Client: The target is a type II toxin-antitoxin system HicA family toxin from Nostocales.

Target sequence: MGKLRVLSAREVCRILEENGFVQVRQRGSHIMMQMQTEDSTITVPIPNYEELRIGTLRSIIRQSGLPRVLFEVT

Starting antibody Fv, numbered sequentially along each chain: VH: EVQLVQSGAEVKKPGSSVKVSCKASGYTLSDYPLSWVRQAPGQGLEWMGEIDPMYGAIYYAQKFQGRVTITADESTSTAYMELSSLRSEDTAVYYCARPVDERDNKHYWGQGTLVTVSS VL: NFMLTQPHSVSESPGKTVTISCTRSSGGSISKSFQWYQQRPGSAPTTVIYRGSNRPSGVPDRFSGSIDSSSNSASLTISGLKTEDEADYYCQSLDATNDEYVFGGGTKLTVL

Co-folded model of the target and the binder:
């Protein structure tokens, strides 16, 4: 697997938005990103930080269902 | 009014465990992360770990991995930090803290809990 | 992992300006996820700067923070020093790769 980028919440939200998610609200320190599927809704909370921990980014990728390559160093 | 109120001071023997509570009021516990920081007498601040209940993430400083357990109970609005296999060097004041968030732009620290480990 | 190095102590007279440095050791660039904490004797710490330069509500604007990428360091600057500024000051930076925060060793500010 490739190396994950060091990303801000803003940058992660941009990647999610480019891939079908929209910001639906902010709850406390979390940006709630949501994508509609045929049968349900995927909601991923993004901690609103200037730099995300790598463990947090891995969890966001997993919850989003998006390809890891979108978040890797090119 | 946001407050973080911690449990009282404890005296522990080496080899035992301690569980410090941090009760949050004035906000929903799961909306913000909560950090744990300690300070040995006459020493600096040391980051122990953090829980983000909304996200379901728990992070531990490598130094404490395997000895520390951080949890949160949303029904009682209380977070916990448990440190096991206590040694004399674990004598410290333990703090919970909510990191500053841009939206309310305020800091919140618990009052601290002194844990003394002595034989 | 990296270390954050602060001077052990600094002193300055009331009304003057002091700068407290915090330098990251080699192995990466200093993070914008960077905080300064103030701790008076016998009290819990308080946050005076977060995200490198932002002040929480109630922190006077004479406190300012900056990051200098070329020296891989951050600075806390306190202008118009007051006797109540006498405290210990700690820097803190995110280590995103290792999922943890790192504190500096602390700086004792004496206002004479």
């Amino acid at each position: 697997m490739g190396k994950l980028r060091v990303l801000s919440a803003r940058e992660v939200c941009r990647i999610l938005e480019e891939n079908g998610f929209v910001q639906v609200r902010q709850r406390g320190s979390h940006i709630m990103m949501q994508m509609q599927t045929e049968d349900s809704t995927i909601t991923v909370p993004i901690p609103n930080y200037e730099e995300l921990r790598i463990g947090t980014l891995r969890s966001i990728i997993r919850q989003s269902g998006l390809p890891r390559v979108l978040f890797e160093v090119t | 009014e946001v407050q973080l109120v911690q449990s009282g001071a404890e005296v522990k023997k080496p080899g035992s465990s301690v569980k410090v509570s941090c009760k949050a009021s004035g906000y929903t516990l799961s909306d913000y992360p909560l950090s744990w920081v300690r300070q040995a007498p006459g020493q600096g601040l040391e980051w122990m770990g953090e829980i983000d209940p909304m996200y379901g993430a728990i992070y531990y400083a490598q130094k404490f991995q395997g000895r520390v357990t951080i949890t949160a109970d949303e029904s009682t609005s209380t977070a916990y930090m448990e440190l096991s296999s206590l040694r004399s060097e674990d004598t410290a004041v333990y703090y919970c803290a909510r990191p500053v968030d841009e939206r309310d732009n305020k800091h919140y620290w618990g009052q601290g809990t002194l844990v003394t480990v002595s034989s | 992992n990296f270390m954050l190095t602060q001077p052990h102590s600094v002193s300055e007279s009331p009304g003057k300006t002091v700068t407290i440095s915090c330098t990251r050791s080699s192995g990466g660039s200093i993070s914008k996820s960077f905080q300064w904490y103030q701790q008076r004797p016998g009290s819990a710490p308080t946050t005076v700067i977060y995200r490198g330069s932002n002040r929480p509500s109630g922190v006077p604007d004479r406190f300012s923070g900056s990051i200098d990428s070329s020296s891989n360091s951050a600075s806390l600057t306190i202008s118009g020093l007051k006797t109540e500024d006498e405290a210990d000051y700690y820097c803190q930076s995110l280590d995103a790769t290792n999922d943890e925060y790192v504190f500096g060793g602390g700086t004792k500010l004496t206002v004479l």

Consultant: All structures and outcomes here are computed predictions, not laboratory measurements.

Client: What happens in the first trial, heavy R103Q?

Consultant: The ranking is essentially unchanged, so the start remains the working design. Arg103, in heavy CDR3, rests against target Gln26, while glutamine only grazes target Gln26 and Gly28. That packing appears to contribute little.

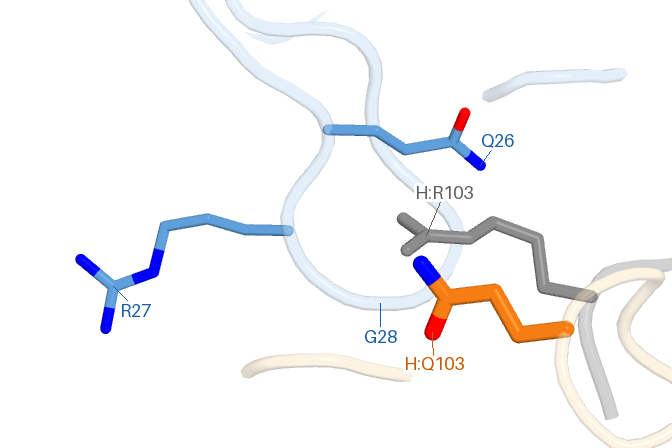
Heavy R103Q beside target Gln26, Arg27 and Gly28, with the old side chain gray, the new one orange and target residues blue. Dashes in these pictures mark polar contacts in a single prediction; the text counts only contacts that most of the models share.

Client: And Y55N, in heavy CDR2?

Consultant: It ranks higher and becomes the working design. The tyrosine lies against target Pro45, Thr56 and Ser59, whereas asparagine just brushes target Pro45 and Gln63. Reduced contact does not itself explain a gain, though the bulky ring may fit poorly here.

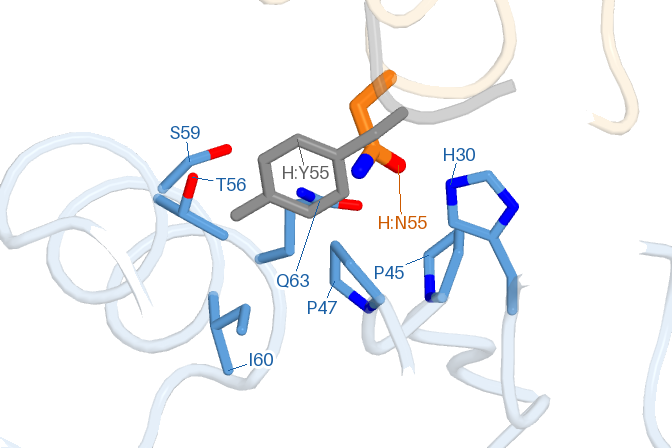
Heavy Y55N with target residues including Pro45, Thr56, Ser59 and Gln63.

Client: What about heavy P33R/light D99S?

Consultant: The pair scores far below the working design. Heavy Pro33 sits at the edge of target Ser29 and Tyr49, and light Asp99 hydrogen-bonds along target Arg53, Ile54 and Gly55. The mutant cannot be placed reliably on the target. Crowding by arginine or loss of aspartate's bonds could be responsible, but the two cannot be separated.

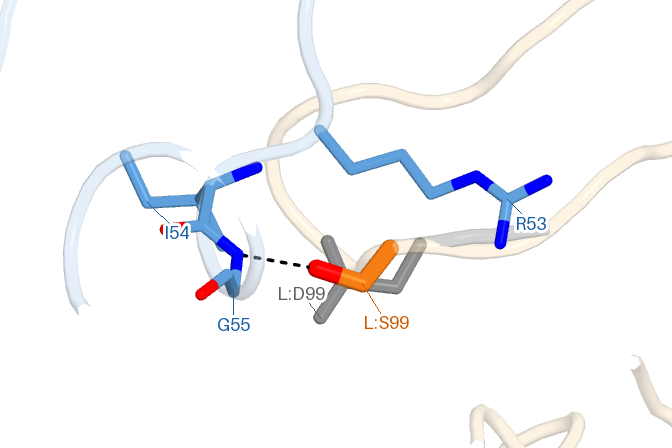
Light D99S with target Arg53, Ile54 and Gly55.

Client: How does Y32W fare in heavy CDR1?

Consultant: The predicted effect is negative. Both rings cover target Gly28 and Ser29, but with tryptophan the backbone of neighboring heavy Asp31 loses its hydrogen bond to target His30. The larger ring may displace the loop, and a new bond from light Ser33 to target Glu51 apparently does not compensate.

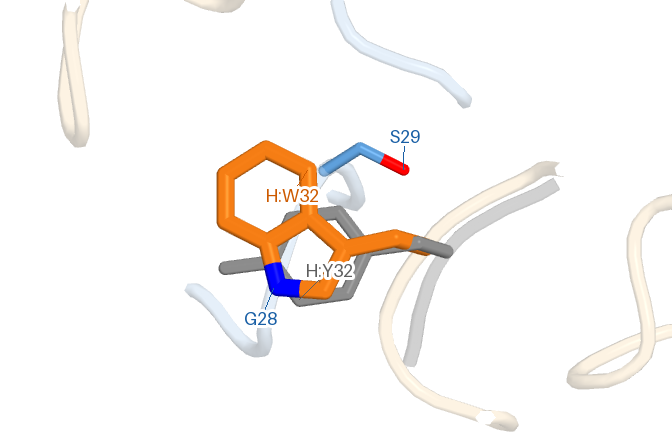
Heavy Y32W with target Gly28 and Ser29.

Client: What does heavy R103L do?

Consultant: It ranks lower. Leucine touches target Gly28 in place of Gln26, and heavy Tyr59 loses contact with target Gly55. Since glutamine is tolerated, the trouble may be a greasy side chain in polar surroundings rather than the missing charge.

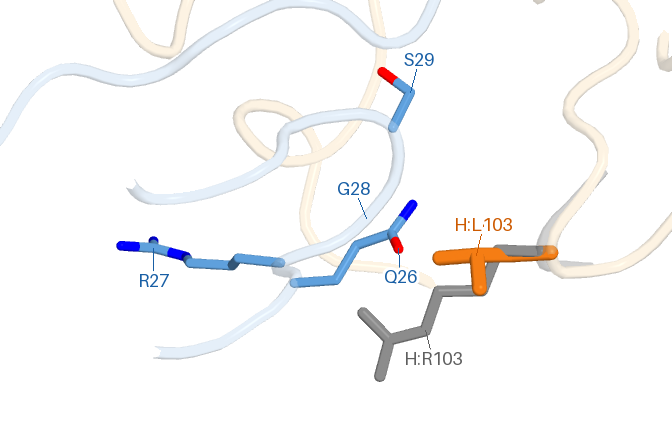
Heavy R103L with target Gln26 through Ser29.

Client: Next is Y59N, in heavy CDR2.

Consultant: The calculation strongly disfavors it. Heavy Tyr59 lies against target Arg53 and Gly55 and hydrogen-bonds to both the backbone and side chain of target Thr56. With asparagine, no dependable binding arrangement emerges. A short amide probably cannot supply both the ring's surface and the hydroxyl's reach.

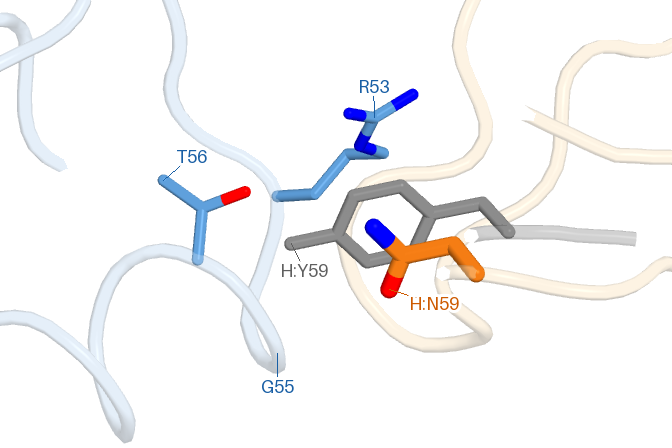
Heavy Y59N with target Arg53, Gly55 and Thr56.

Client: And T97I, in light CDR3?

Consultant: The modelled interaction gets stronger, and the mutation is kept. Either side chain only skims target Val6 and Ile54, but adjacent light Ala96 now meets that valine, while heavy Glu102 loses a hydrogen bond to target Asn48. Isoleucine plausibly suits this nonpolar patch better than threonine with its hydroxyl.

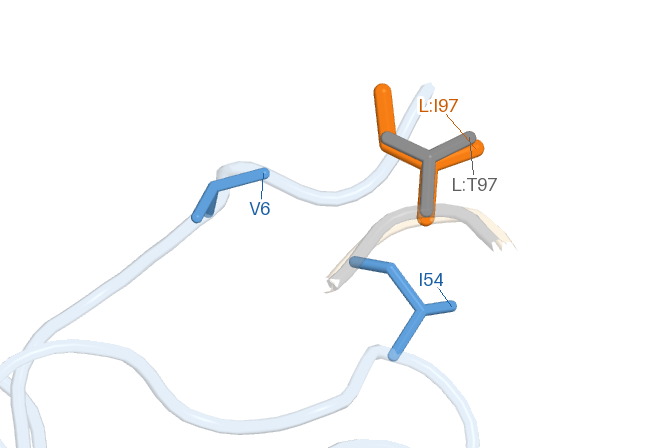
Light T97I with target Val6 and Ile54.

Client: What comes of heavy Y59R?

Consultant: It ranks far lower. Tyrosine's packing and its bonds to target Thr56 give way to a complex too uncertain to interpret. Arginine has length but no aromatic ring, and it would presumably bring positive charge close to target Arg53.

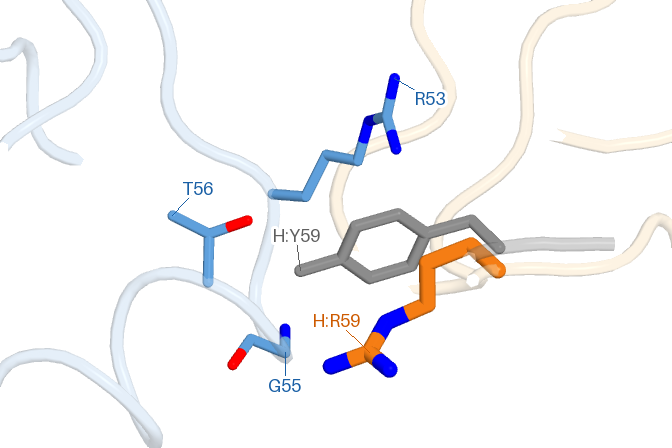
Heavy Y59R with target Arg53, Gly55 and Thr56.

Client: How about N105G, in heavy CDR3?

Consultant: This is favored by the calculation and joins the working design. Neither residue keeps contact with the target. However, nearby heavy Glu102 gains packing against target Tyr49 and a hydrogen bond to the backbone of target Glu50, while light Leu94 leaves target Arg53. Glycine's backbone freedom may let the loop settle differently.

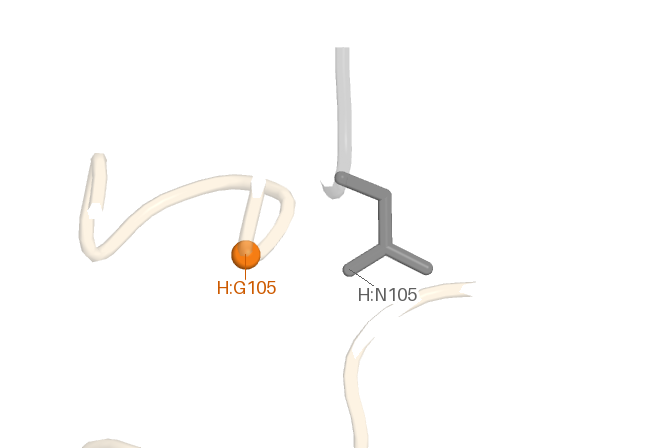
Heavy N105G, with no target residue near enough to draw.

Client: What about heavy E50Q/light S31N?

Consultant: The predicted effect is large and negative. The salt bridge from heavy Glu50 to target Arg53 becomes a hydrogen bond from neutral glutamine. Light Asn31 bonds to target Glu51 as serine does, although light Ser33 loses its bond to that residue's backbone. The lost charge pairing is the likelier cause, but neither mutation is tested alone.

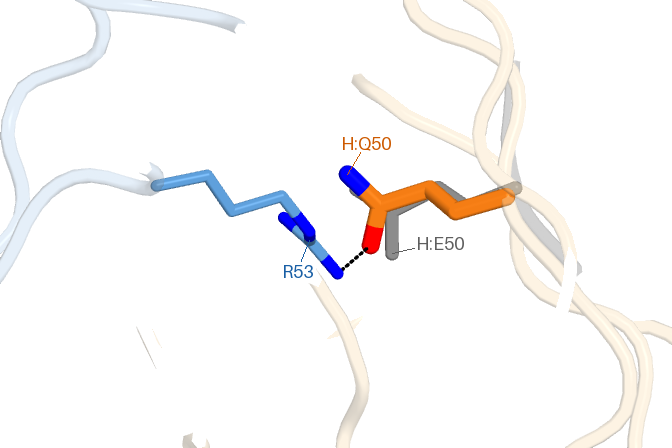
Heavy E50Q with target Arg53.

Client: And heavy Y32M/light R51Q?

Consultant: Together they score below the working design. Methionine still covers target Gly28 and Ser29. In light CDR2, glutamine adds contact with target Tyr49 and a bond to the backbone of target Glu50, but heavy Glu102 loses those same contacts and bonds elsewhere. Removing an aromatic ring, or a positive charge beside glutamate, could each carry a cost.

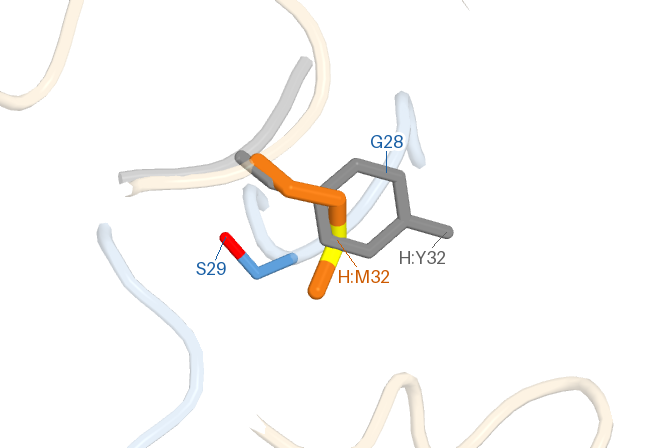
Heavy Y32M with target Gly28 and Ser29.

Client: What happens with heavy A57L/light Y101L?

Consultant: The pair ranks higher, and both are carried forward. Heavy Ala57 has no lasting target contact, whereas leucine reaches target Thr56 and Ser59. Light Leu101 largely gives up tyrosine's contact with target Arg53, but light Leu94 returns to that arginine and light Ile97 settles against target Val6. The added nonpolar packing may explain the gain, though neither mutation can be credited alone.

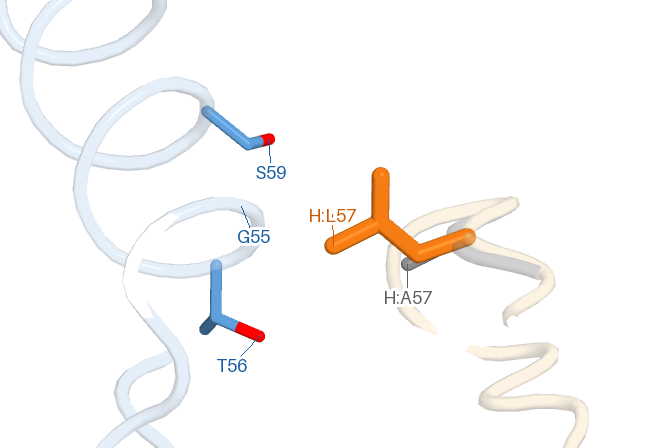
Heavy A57L with target Gly55, Thr56 and Ser59.

Client: How does light L94R fare?

Consultant: The modelled interaction gets weaker. This CDR3 leucine lies against target Glu51 and Arg53. Arginine instead touches target Tyr49 and bonds to the backbone of target Glu51, with its positive charge near target Arg53. Repulsion probably outweighs the new hydrogen bonds here and elsewhere.

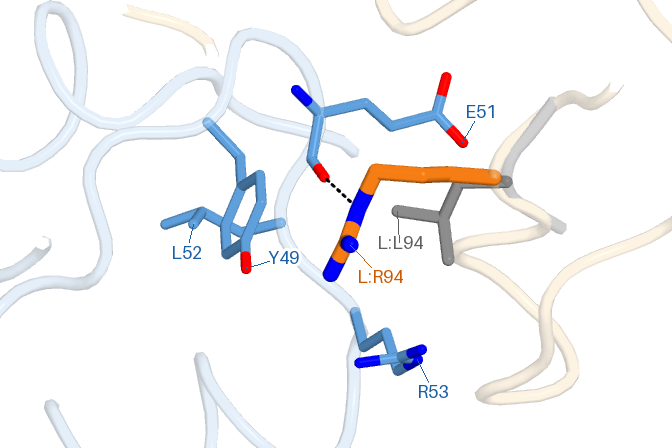
Light L94R with target Tyr49, Glu51, Leu52 and Arg53.

Client: And light D99N?

Consultant: It scores about level, so aspartate stays. Asparagine preserves the packing and backbone bond with target Arg53, along with the bonds to the backbone of target Ile54 and Gly55. Hydrogen-bonding geometry seems to matter more here than negative charge.

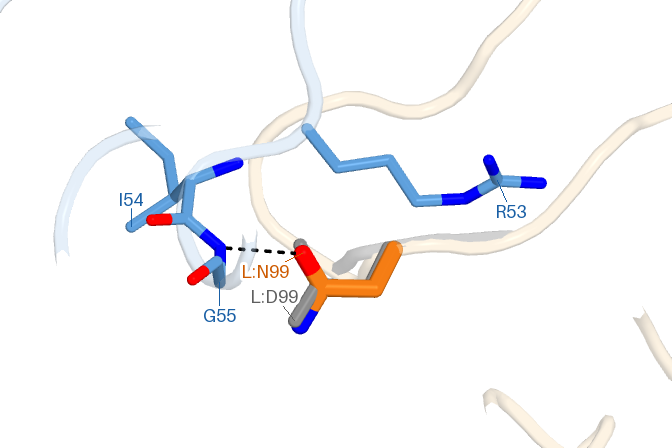
Light D99N with target Arg53, Ile54 and Gly55.

Client: What does light A96L do?

Consultant: It is disfavored by the calculation. Leucine keeps alanine's contact with target Val6 and its backbone bond to target Ile54, and also reaches target Glu51 and Arg53. Yet light Leu94, heavy Tyr59 and heavy Arg103 each lose some packing. Despite other new contacts, the extra bulk may disturb the overall fit.

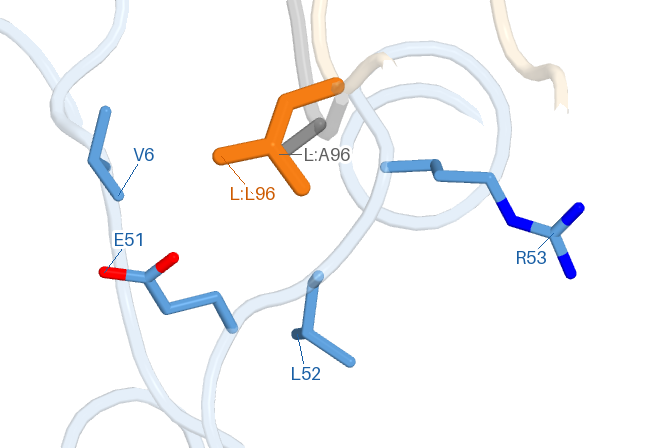
Light A96L with target Val6, Glu51, Leu52 and Arg53.

Client: What about heavy R103G?

Consultant: The predicted effect is neutral, and arginine is retained. In the working design it touches target Gln26 and bonds to the backbone of target Gly28, while glycine merely grazes target Asn48. Those contacts look dispensable, which suggests that leucine's earlier penalty comes from what leucine adds.

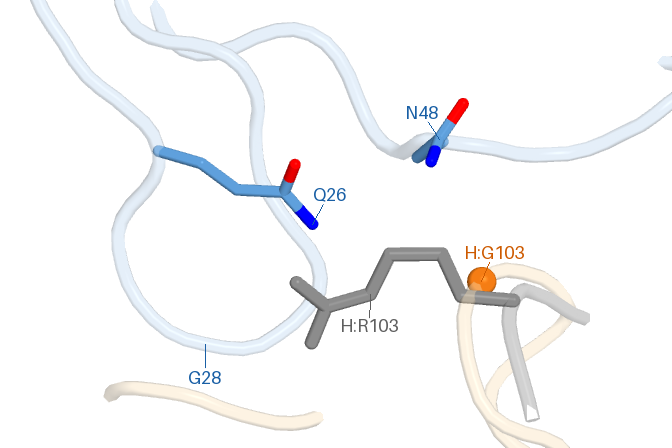
Heavy R103G with target Gln26, Gly28 and Asn48.

Client: And heavy Y32V?

Consultant: That ranks lower. Valine scarcely reaches target Ser29, leaving tyrosine's packing unreplaced. Heavy Pro33 gains contacts, but heavy Glu102 and Arg103 lose bonds to the target backbone. A flat ring of tyrosine's size seems to suit the surface at target Gly28 and Ser29.

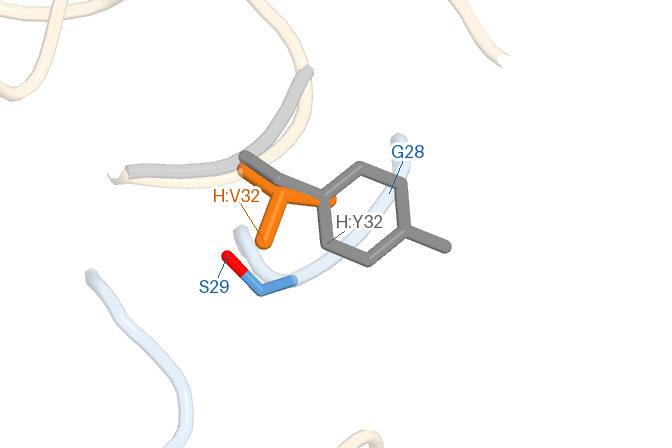
Heavy Y32V with target Gly28 and Ser29.

Client: How does heavy Y59H do?

Consultant: It scores below the working design. Histidine still rests on target Arg53 but loses target Gly55 and the bonds to target Thr56. A smaller ring apparently does part of tyrosine's job, consistent with a milder penalty than asparagine or arginine incurs.

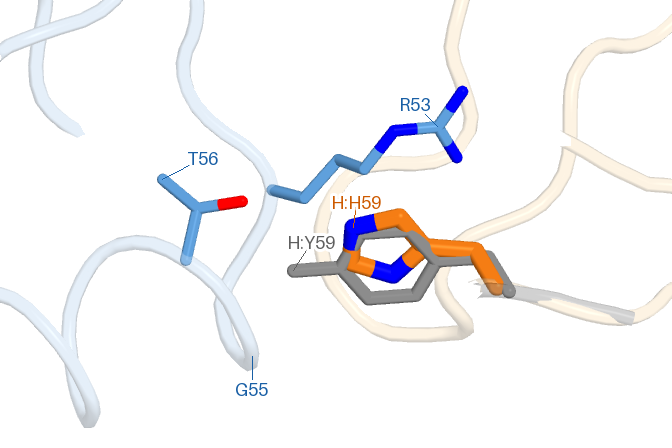
Heavy Y59H with target Arg53, Gly55 and Thr56.

Client: Which design ranks highest overall?

Consultant: The one carrying heavy Y55N/A57L/N105G and light T97I/Y101L. It scores far above the start, and its interface is predicted with confidence.

Final sequences: VH: EVQLVQSGAEVKKPGSSVKVSCKASGYTLSDYPLSWVRQAPGQGLEWMGEIDPMNGLIYYAQKFQGRVTITADESTSTAYMELSSLRSEDTAVYYCARPVDERDGKHYWGQGTLVTVSS VL: NFMLTQPHSVSESPGKTVTISCTRSSGGSISKSFQWYQQRPGSAPTTVIYRGSNRPSGVPDRFSGSIDSSSNSASLTISGLKTEDEADYYCQSLDAINDELVFGGGTKLTVL

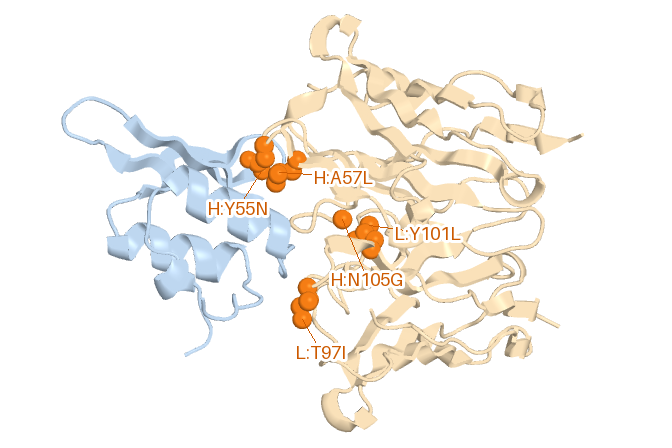
The whole final complex, with the target pale blue, the binder pale orange and side chains that differ from the start as orange spheres.

Client: So what does this target want from a binder?

Consultant: The predictions favor a close fit around target Arg53 through Thr56. That means tyrosine at heavy 59 for packing and hydrogen bonds, probably an acid at heavy 50 for the salt bridge, leucine at light 94, and aspartate or asparagine at light 99 to engage the backbone. At target Gly28 through His30, they favor tyrosine at heavy 32, with the backbone bonds of heavy Asp31 intact.

Around those anchors, they prefer small alanine at light 96 and nonpolar isoleucine at light 97 near target Val6, asparagine over tyrosine at heavy 55, glycine at heavy 105, and the leucines at heavy 57 and light 101 taken together. Heavy 103 accepts arginine, glutamine or glycine, but leucine is disfavored. The predictions also argue against positive charge beside target Arg53, extra bulk at light 96, and replacing either anchoring tyrosine.